Q: The target is a DUF2489 domain-containing protein from an Acidobacteriota bacterium.

Target sequence: MNEEKRNSYLRKLVANARAIISYQVGLPVGCVKMNRLLYWLENEGEKLDFPVFGEYLETVREIPTGSERLECSRAALRRYDERLVPINIEYRERIIDACFEMVERFAAGEPD

Starting nanobody, numbered sequentially: EVQLVESGGGLVQAGGSLRLSCVASGIDIGRFSTAWYRQPPGNERDWVATIFNENPSYADSVKGRFTVSRDNAKNTLYLQMNSLEPEDTATYYCWDRLFEIWGQGTLVTVSS

A: The structures are models, so every effect on binding is a prediction, not a measurement.

Q: The first step is Thr50Ser + Pro56Thr in CDR2. Thr50 grazes the target's Arg61, and Pro56 has no steady contact. What happens?

A: Computed binding goes up, and this becomes the incumbent, the design that further substitutions build on. Ser50 rests against the target's Arg61 and hydrogen-bonds to its backbone, while Thr56 brushes it. A smaller side chain may let the hydroxyl approach, though neither substitution is tested alone.

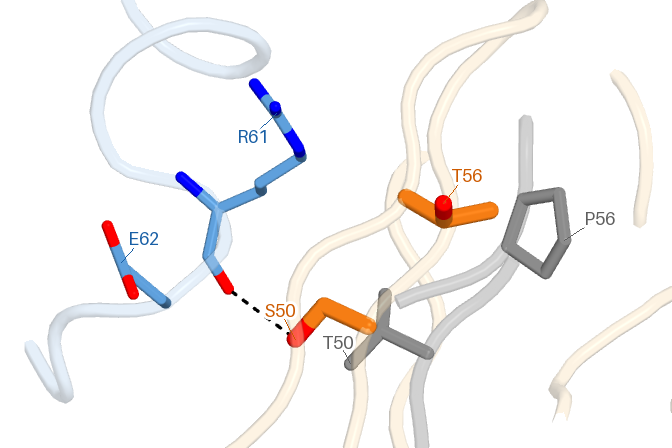
Thr50Ser + Pro56Thr near target Arg61 and Glu62, with old side chains gray, new ones orange and target residues blue. Only one of the repeated predictions is pictured each time, with dashes for its possible hydrogen bonds; the description keeps to bonds found in a majority of the models.

Q: What about Glu100Phe in CDR3? Glu100 hydrogen-bonds to the side chain and backbone of the target's Ser67, near the like-charged Glu68.

A: It ranks far lower, and no reliable pose emerges. Phenylalanine cannot make those bonds, which probably outweighs any relief from repulsion.

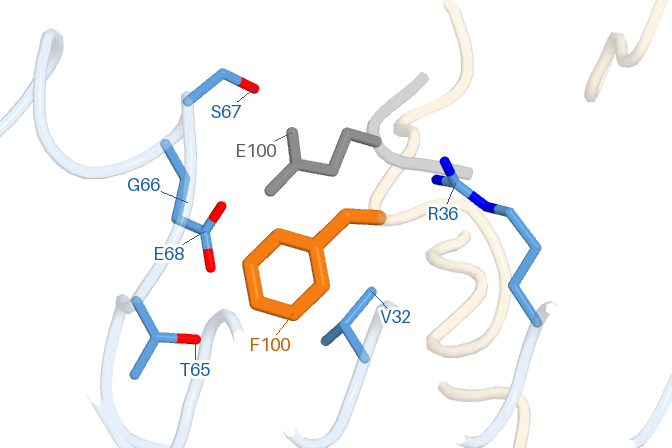
Glu100Phe near target Arg36, Ser67 and Glu68.

Q: Next is Phe32Gly in CDR1, where the ring only skims the target's Asn35.

A: This is computed to be favorable and is kept. Gly32 has no steady contact, but the binder's Arg31 gains hydrogen bonds to the target's Asn43 and Tyr39 backbone. Some CDR3 contacts are lost. Removing an underused ring may let CDR1 settle differently.

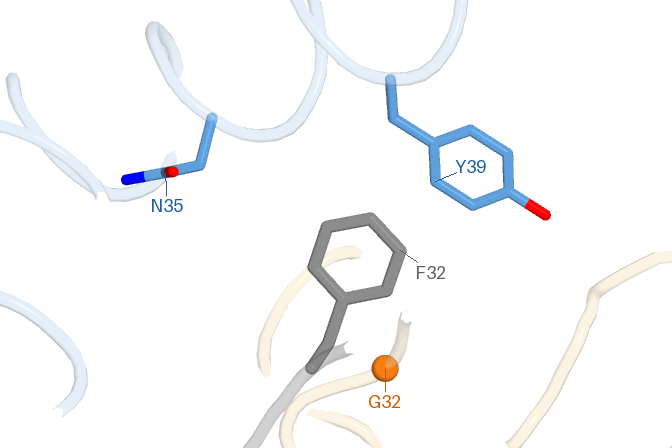
Phe32Gly beside target Asn35 and Tyr39.

Q: And Ser57Asp + Glu100Asn? Ser57, in CDR2, hydrogen-bonds to the target's Arg61 and touches Glu62, while Glu100 holds the target's Ser67.

A: The pair is far inferior by the score. Asp57 forms a salt bridge with the target's Arg61 but brings negative charge beside Glu62, and Asn100 loses the bond to the Ser67 backbone. Either cost could outweigh the new bridge.

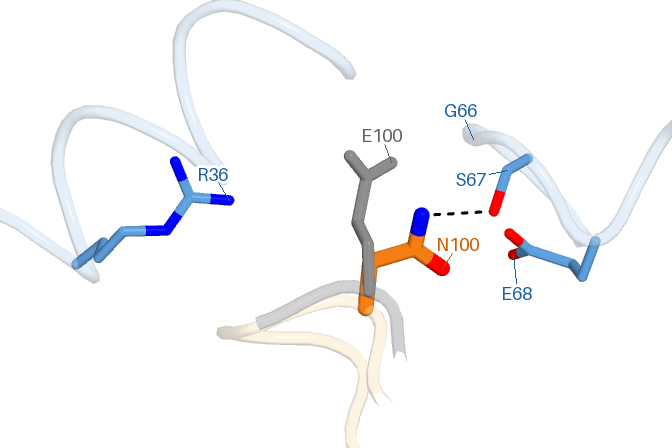
Glu100Asn near target Ser67 and Glu68.

Q: How does Thr56Asp + Glu100Asp fare? In the incumbent, Thr56's backbone bonds to the target's Arg61, and Glu100 bonds to Ser67.

A: Computed binding goes down sharply. Asp56 has no steady contact, and although Asp100 keeps both bonds to the target's Ser67, framework Arg45 loses its bonds to the target's Glu71. The shorter acid may pull the binder out of place, but Asp56 could equally be responsible.

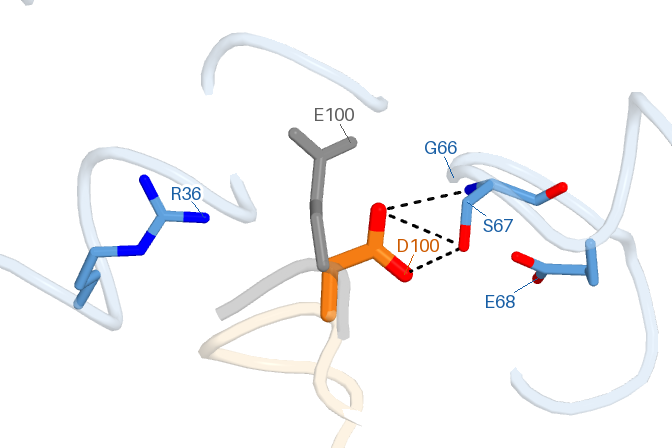
Glu100Asp near target Gly66, Ser67 and Glu68.

Q: What of Leu98Tyr in CDR3, where the backbone hydrogen-bonds to the target's Arg36?

A: It is expected to reduce affinity greatly. Tyr98 keeps that bond and reaches the target's Asn35 and Leu57, but the binder's Arg45 loses its salt bridge and Ser50 its hydrogen bond. The ring may fit only by disturbing distant contacts.

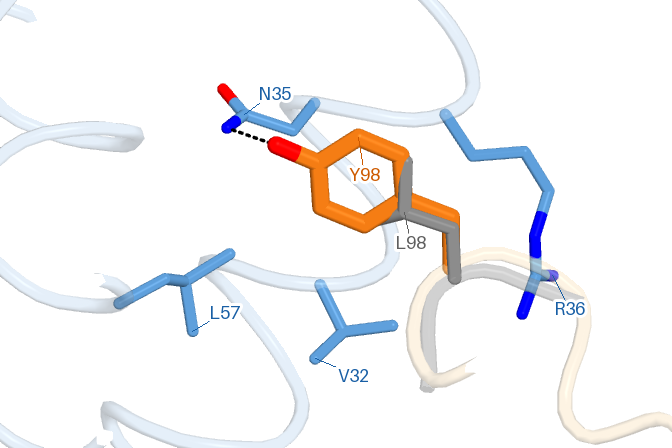
Leu98Tyr among target Asn35, Arg36 and Leu57.

Q: Then comes Trp95Arg + Glu100Gly in CDR3. Trp95 lies against the target's Glu68 and hydrogen-bonds to it, and Glu100 bonds to Ser67.

A: This ranks lower. Arg95 makes a salt bridge with the target's Glu68, while Gly100 merely brushes Arg36. The charge pair apparently does not repay the loss of the ring and the Ser67 bonds.

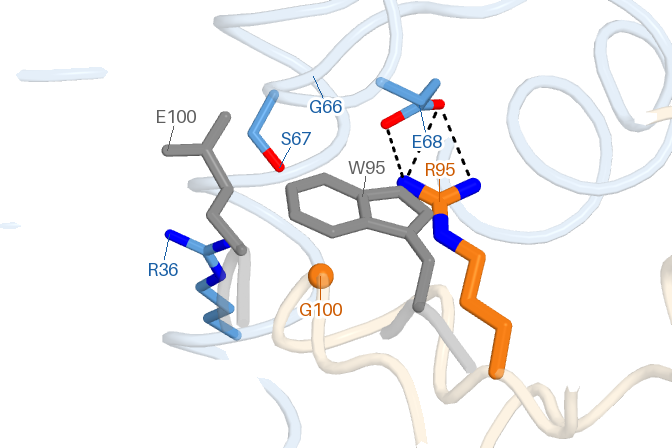
Trp95Arg + Glu100Gly near target Arg36, Ser67 and Glu68.

Q: What about Asn53Leu + Thr56Gly in CDR2? Asn53 grazes the target's Glu58, and Thr56's backbone bonds to Arg61.

A: The combination is computed to be strongly unfavorable. Neither new residue holds a steady contact. Glycine may loosen the loop, and leucine is a poor partner for this charged surface.

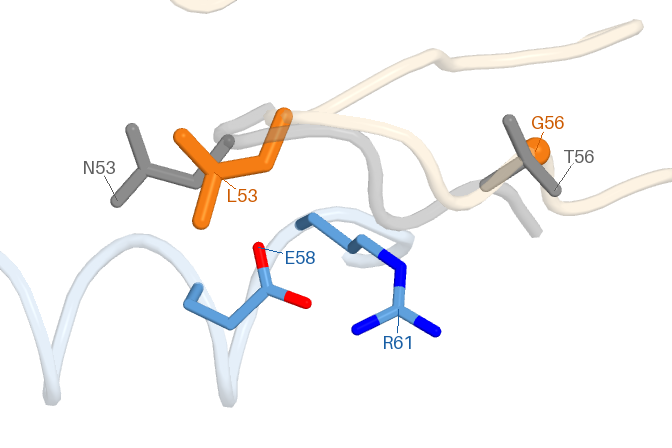
Asn53Leu + Thr56Gly near target Glu58 and Arg61.

Q: And Ile27Arg + Phe52Trp? Ile27, in CDR1, skims the target's Tyr39, while Phe52, in CDR2, covers the target's Gly54, Leu57 and Glu58.

A: By the score, this is much inferior. Arg27 settles against the target's Tyr39, but Trp52 trades Leu57 and Glu58 for Glu55. Framework contacts with the target's Glu71, Cys72 and Ser73 are also lost, perhaps because the larger ring fits poorly.

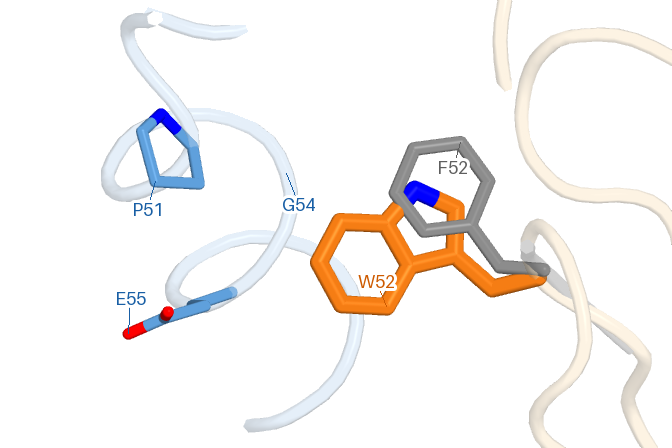
Phe52Trp near target Gly54 and Glu55, with the old binder laid onto the new pose.

Q: What does Ile27Arg + Phe52Tyr do at those same sites?

A: Computed binding again drops steeply. The pose shifts, Tyr52 misses the target's Leu57, and the same framework contacts go. Both variants contain Arg27, so the rings may not be to blame.

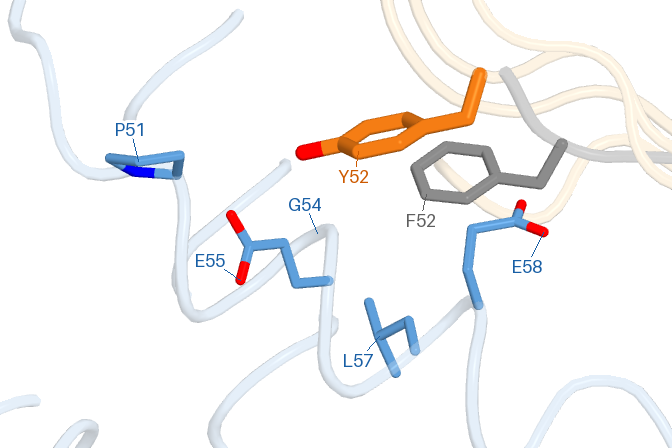
Phe52Tyr near target Gly54, Leu57 and Glu58.

Q: Next is Phe52Val + Arg97Phe. Phe52 lies on the target's helix around Leu57. Arg97, in CDR3, touches the target's Val32 and bonds to the backbone of Val60, Arg61 and Ile63.

A: It ranks far lower, with no dependable pose. Phenylalanine cannot donate hydrogen bonds to backbone carbonyls, and valine offers less surface, so both plausibly hurt.

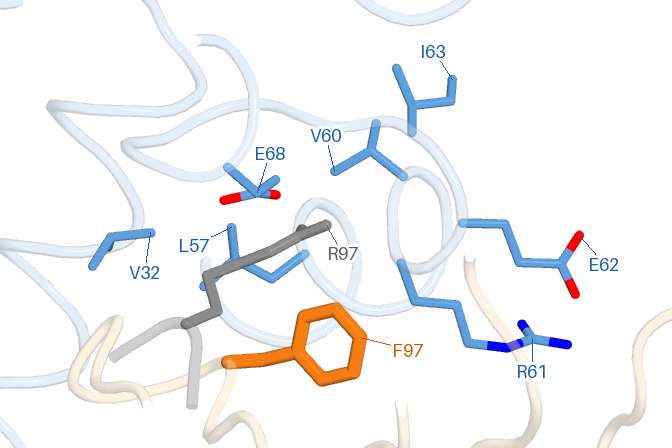
Arg97Phe near target Val60, Arg61 and Ile63.

Q: How about Gly26Arg + Leu98Val? Gly26, in CDR1, brushes the target's Trp40, and Leu98's backbone bonds to Arg36.

A: A large reduction in affinity is expected. Arg26 still only brushes the target's Trp40, while Val98 keeps the bond and touches Asn35 and Arg36. The contacts do not explain the drop.

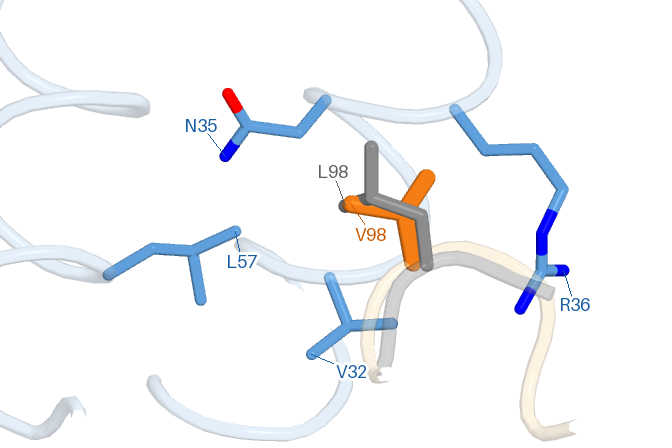
Leu98Val beside target Asn35 and Arg36.

Q: And Ser50Asp + Phe52Arg? Ser50 bonds to the target's Arg61 backbone, and Phe52 spans Gly54, Leu57 and Glu58.

A: This is computed to be highly unfavorable. Asp50 swaps the backbone bond for a salt bridge with the target's Arg61, and Arg52 touches only Leu57. The binder's Ser57 loses its contacts too, suggesting that the added charges disrupt a close fit.

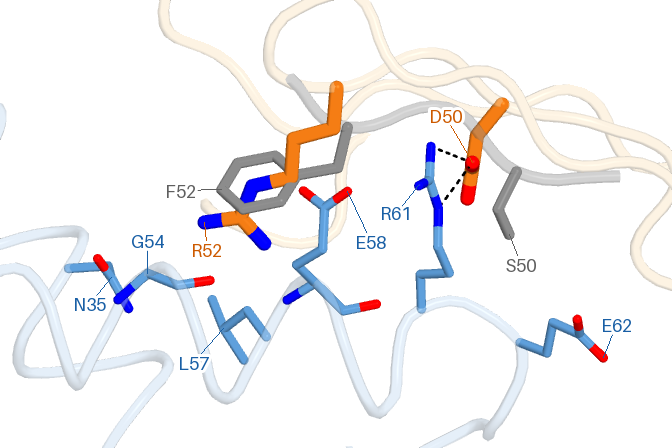
Ser50Asp + Phe52Arg near target Leu57, Glu58 and Arg61.

Q: What about Ser50Tyr + Leu98Thr, where the old residues bond to the target's Arg61 and Arg36 respectively?

A: Computed binding goes far down. Tyr50 touches the target's Arg61 without the hydrogen bond, and Thr98 keeps its backbone bond. The binder's Trp95, Glu100 and Trp102 each lose a contact, possibly because tyrosine crowds a site suited to a small residue.

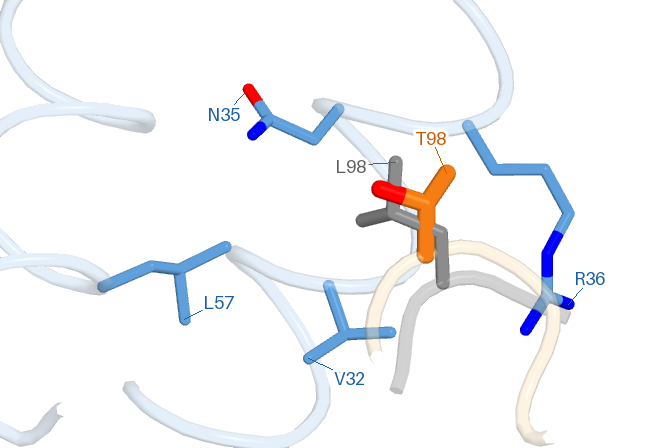
Leu98Thr beside target Asn35 and Arg36.

Q: Then Asn53Ser + Arg97His? Asn53 skims the target's Glu58, and Arg97 bonds to the backbone at Val60, Arg61 and Ile63.

A: The result is markedly inferior by the score. Ser53 has no steady contact. His97 touches the target's Leu57 and bonds to Thr65 but loses all those backbone bonds, perhaps being too short and too weakly charged.

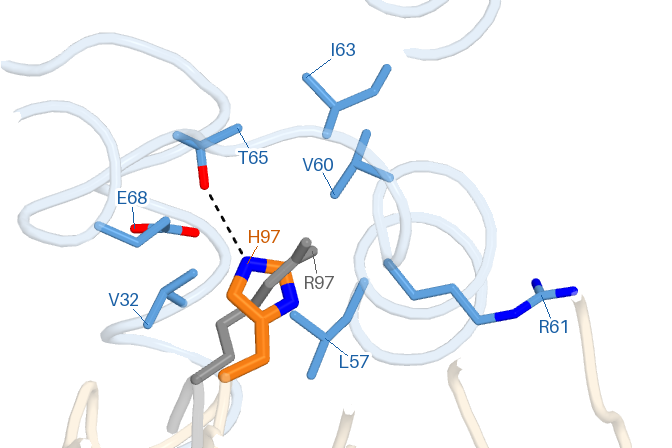
Arg97His near target Leu57, Ile63 and Thr65.

Q: What does Glu100Tyr do to the site that bonds with the target's Ser67?

A: It ranks much lower. Tyr100 lies against the target's Val32 and Gly66, and the Ser67 bonds vanish. As with phenylalanine, a ring seems no replacement for the carboxylate.

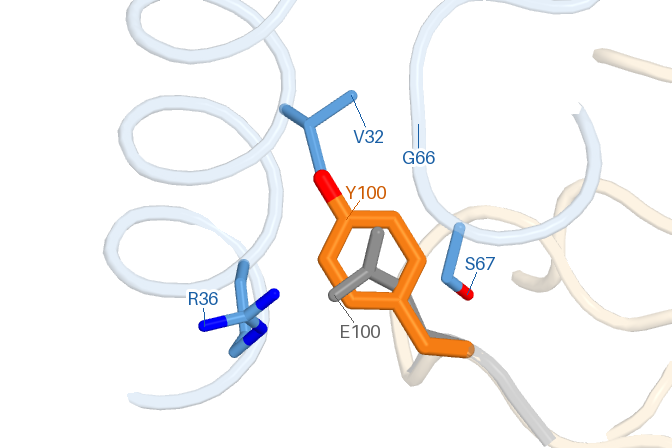
Glu100Tyr near target Val32, Gly66 and Ser67.

Q: And Asn55Phe + Arg97Lys? Asn55, in CDR2, bonds to the target's Glu58 and touches Arg61, while Arg97 holds the backbone at Val60, Arg61 and Ile63.

A: This is expected to enhance affinity, and it becomes the incumbent. Phe55 lies across the target's Glu58 and Arg61. Lys97 keeps the bond to the target's Ile63, adds one to Thr65 and forms a salt bridge with Glu68. A slim, flexible cation seems to suit this site, though the ring may share the credit.

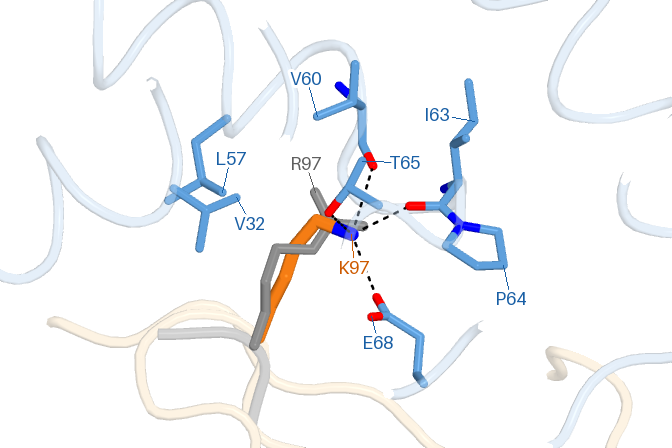
Arg97Lys among target Ile63, Thr65 and Glu68.

Q: What about Phe52Pro + Glu100Asp? Phe52 now touches the target's Leu57 and Glu58, and Glu100 adds a salt bridge with Arg36 to its Ser67 bonds.

A: Computed binding goes down substantially. Pro52 touches the target's Arg61 instead. Asp100 retains the Ser67 bonds but loses Arg36 and sits near the like-charged Glu68. Both the lost ring and the shorter reach probably matter.

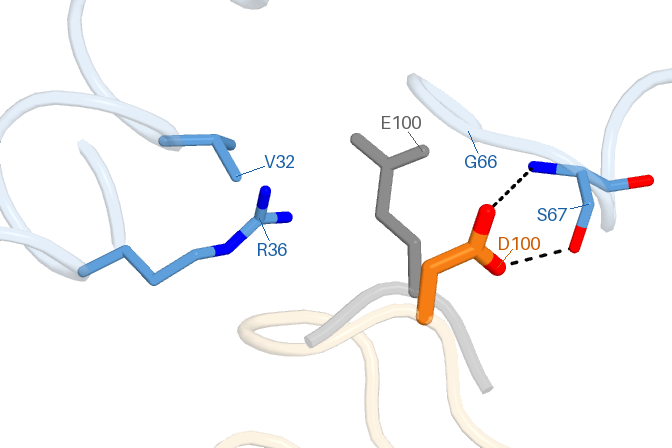
Glu100Asp near target Arg36 and Ser67.

Q: Which design is best overall?

A: The one carrying Phe32Gly + Thr50Ser + Asn55Phe + Pro56Thr + Arg97Lys. It ranks far higher than the start, and its predicted interface is confident.

Final sequence: EVQLVESGGGLVQAGGSLRLSCVASGIDIGRGSTAWYRQPPGNERDWVASIFNEFTSYADSVKGRFTVSRDNAKNTLYLQMNSLEPEDTATYYCWDKLFEIWGQGTLVTVSS

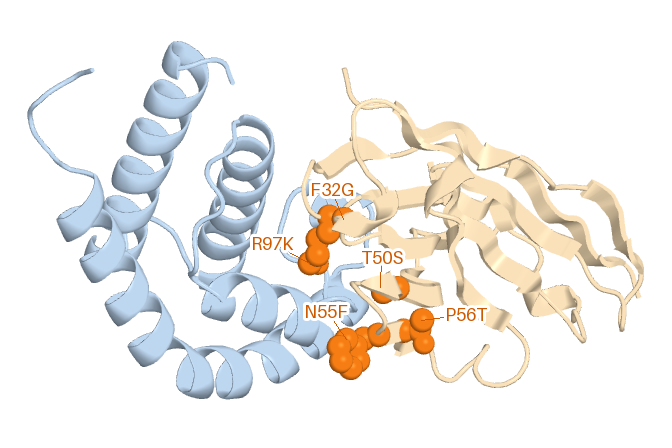
The final complex, with the target pale blue, the binder pale orange and side chains that differ from the start as orange spheres.

Q: What does this target want from a binder?

A: In CDR3, the predictions favor a long cation at 97, reaching the target's Ile63 backbone and Glu68, and glutamate at 100, linking Ser67 and Arg36. The binder's Leu98 and Phe99 cover the target's helix around Arg36 and Tyr39, and Trp95 rests on Glu68.

In CDR2, they favor small hydroxyls at 50 and 57 for the target's Arg61, with phenylalanines at 52 and 55 over Leu57, Glu58 and Arg61. In CDR1, they favor glycine over phenylalanine at 32, beside an Arg31 that pairs with the target's Glu42. Framework contacts, especially binder Arg45 with target Glu71, look worth preserving.

They disfavor rings at binder positions 97, 98 and 100, replacing Phe52, and adding acids around the target's Arg61, even when a salt bridge forms. Many of these preferences come from paired substitutions, so they remain tentative for any single position.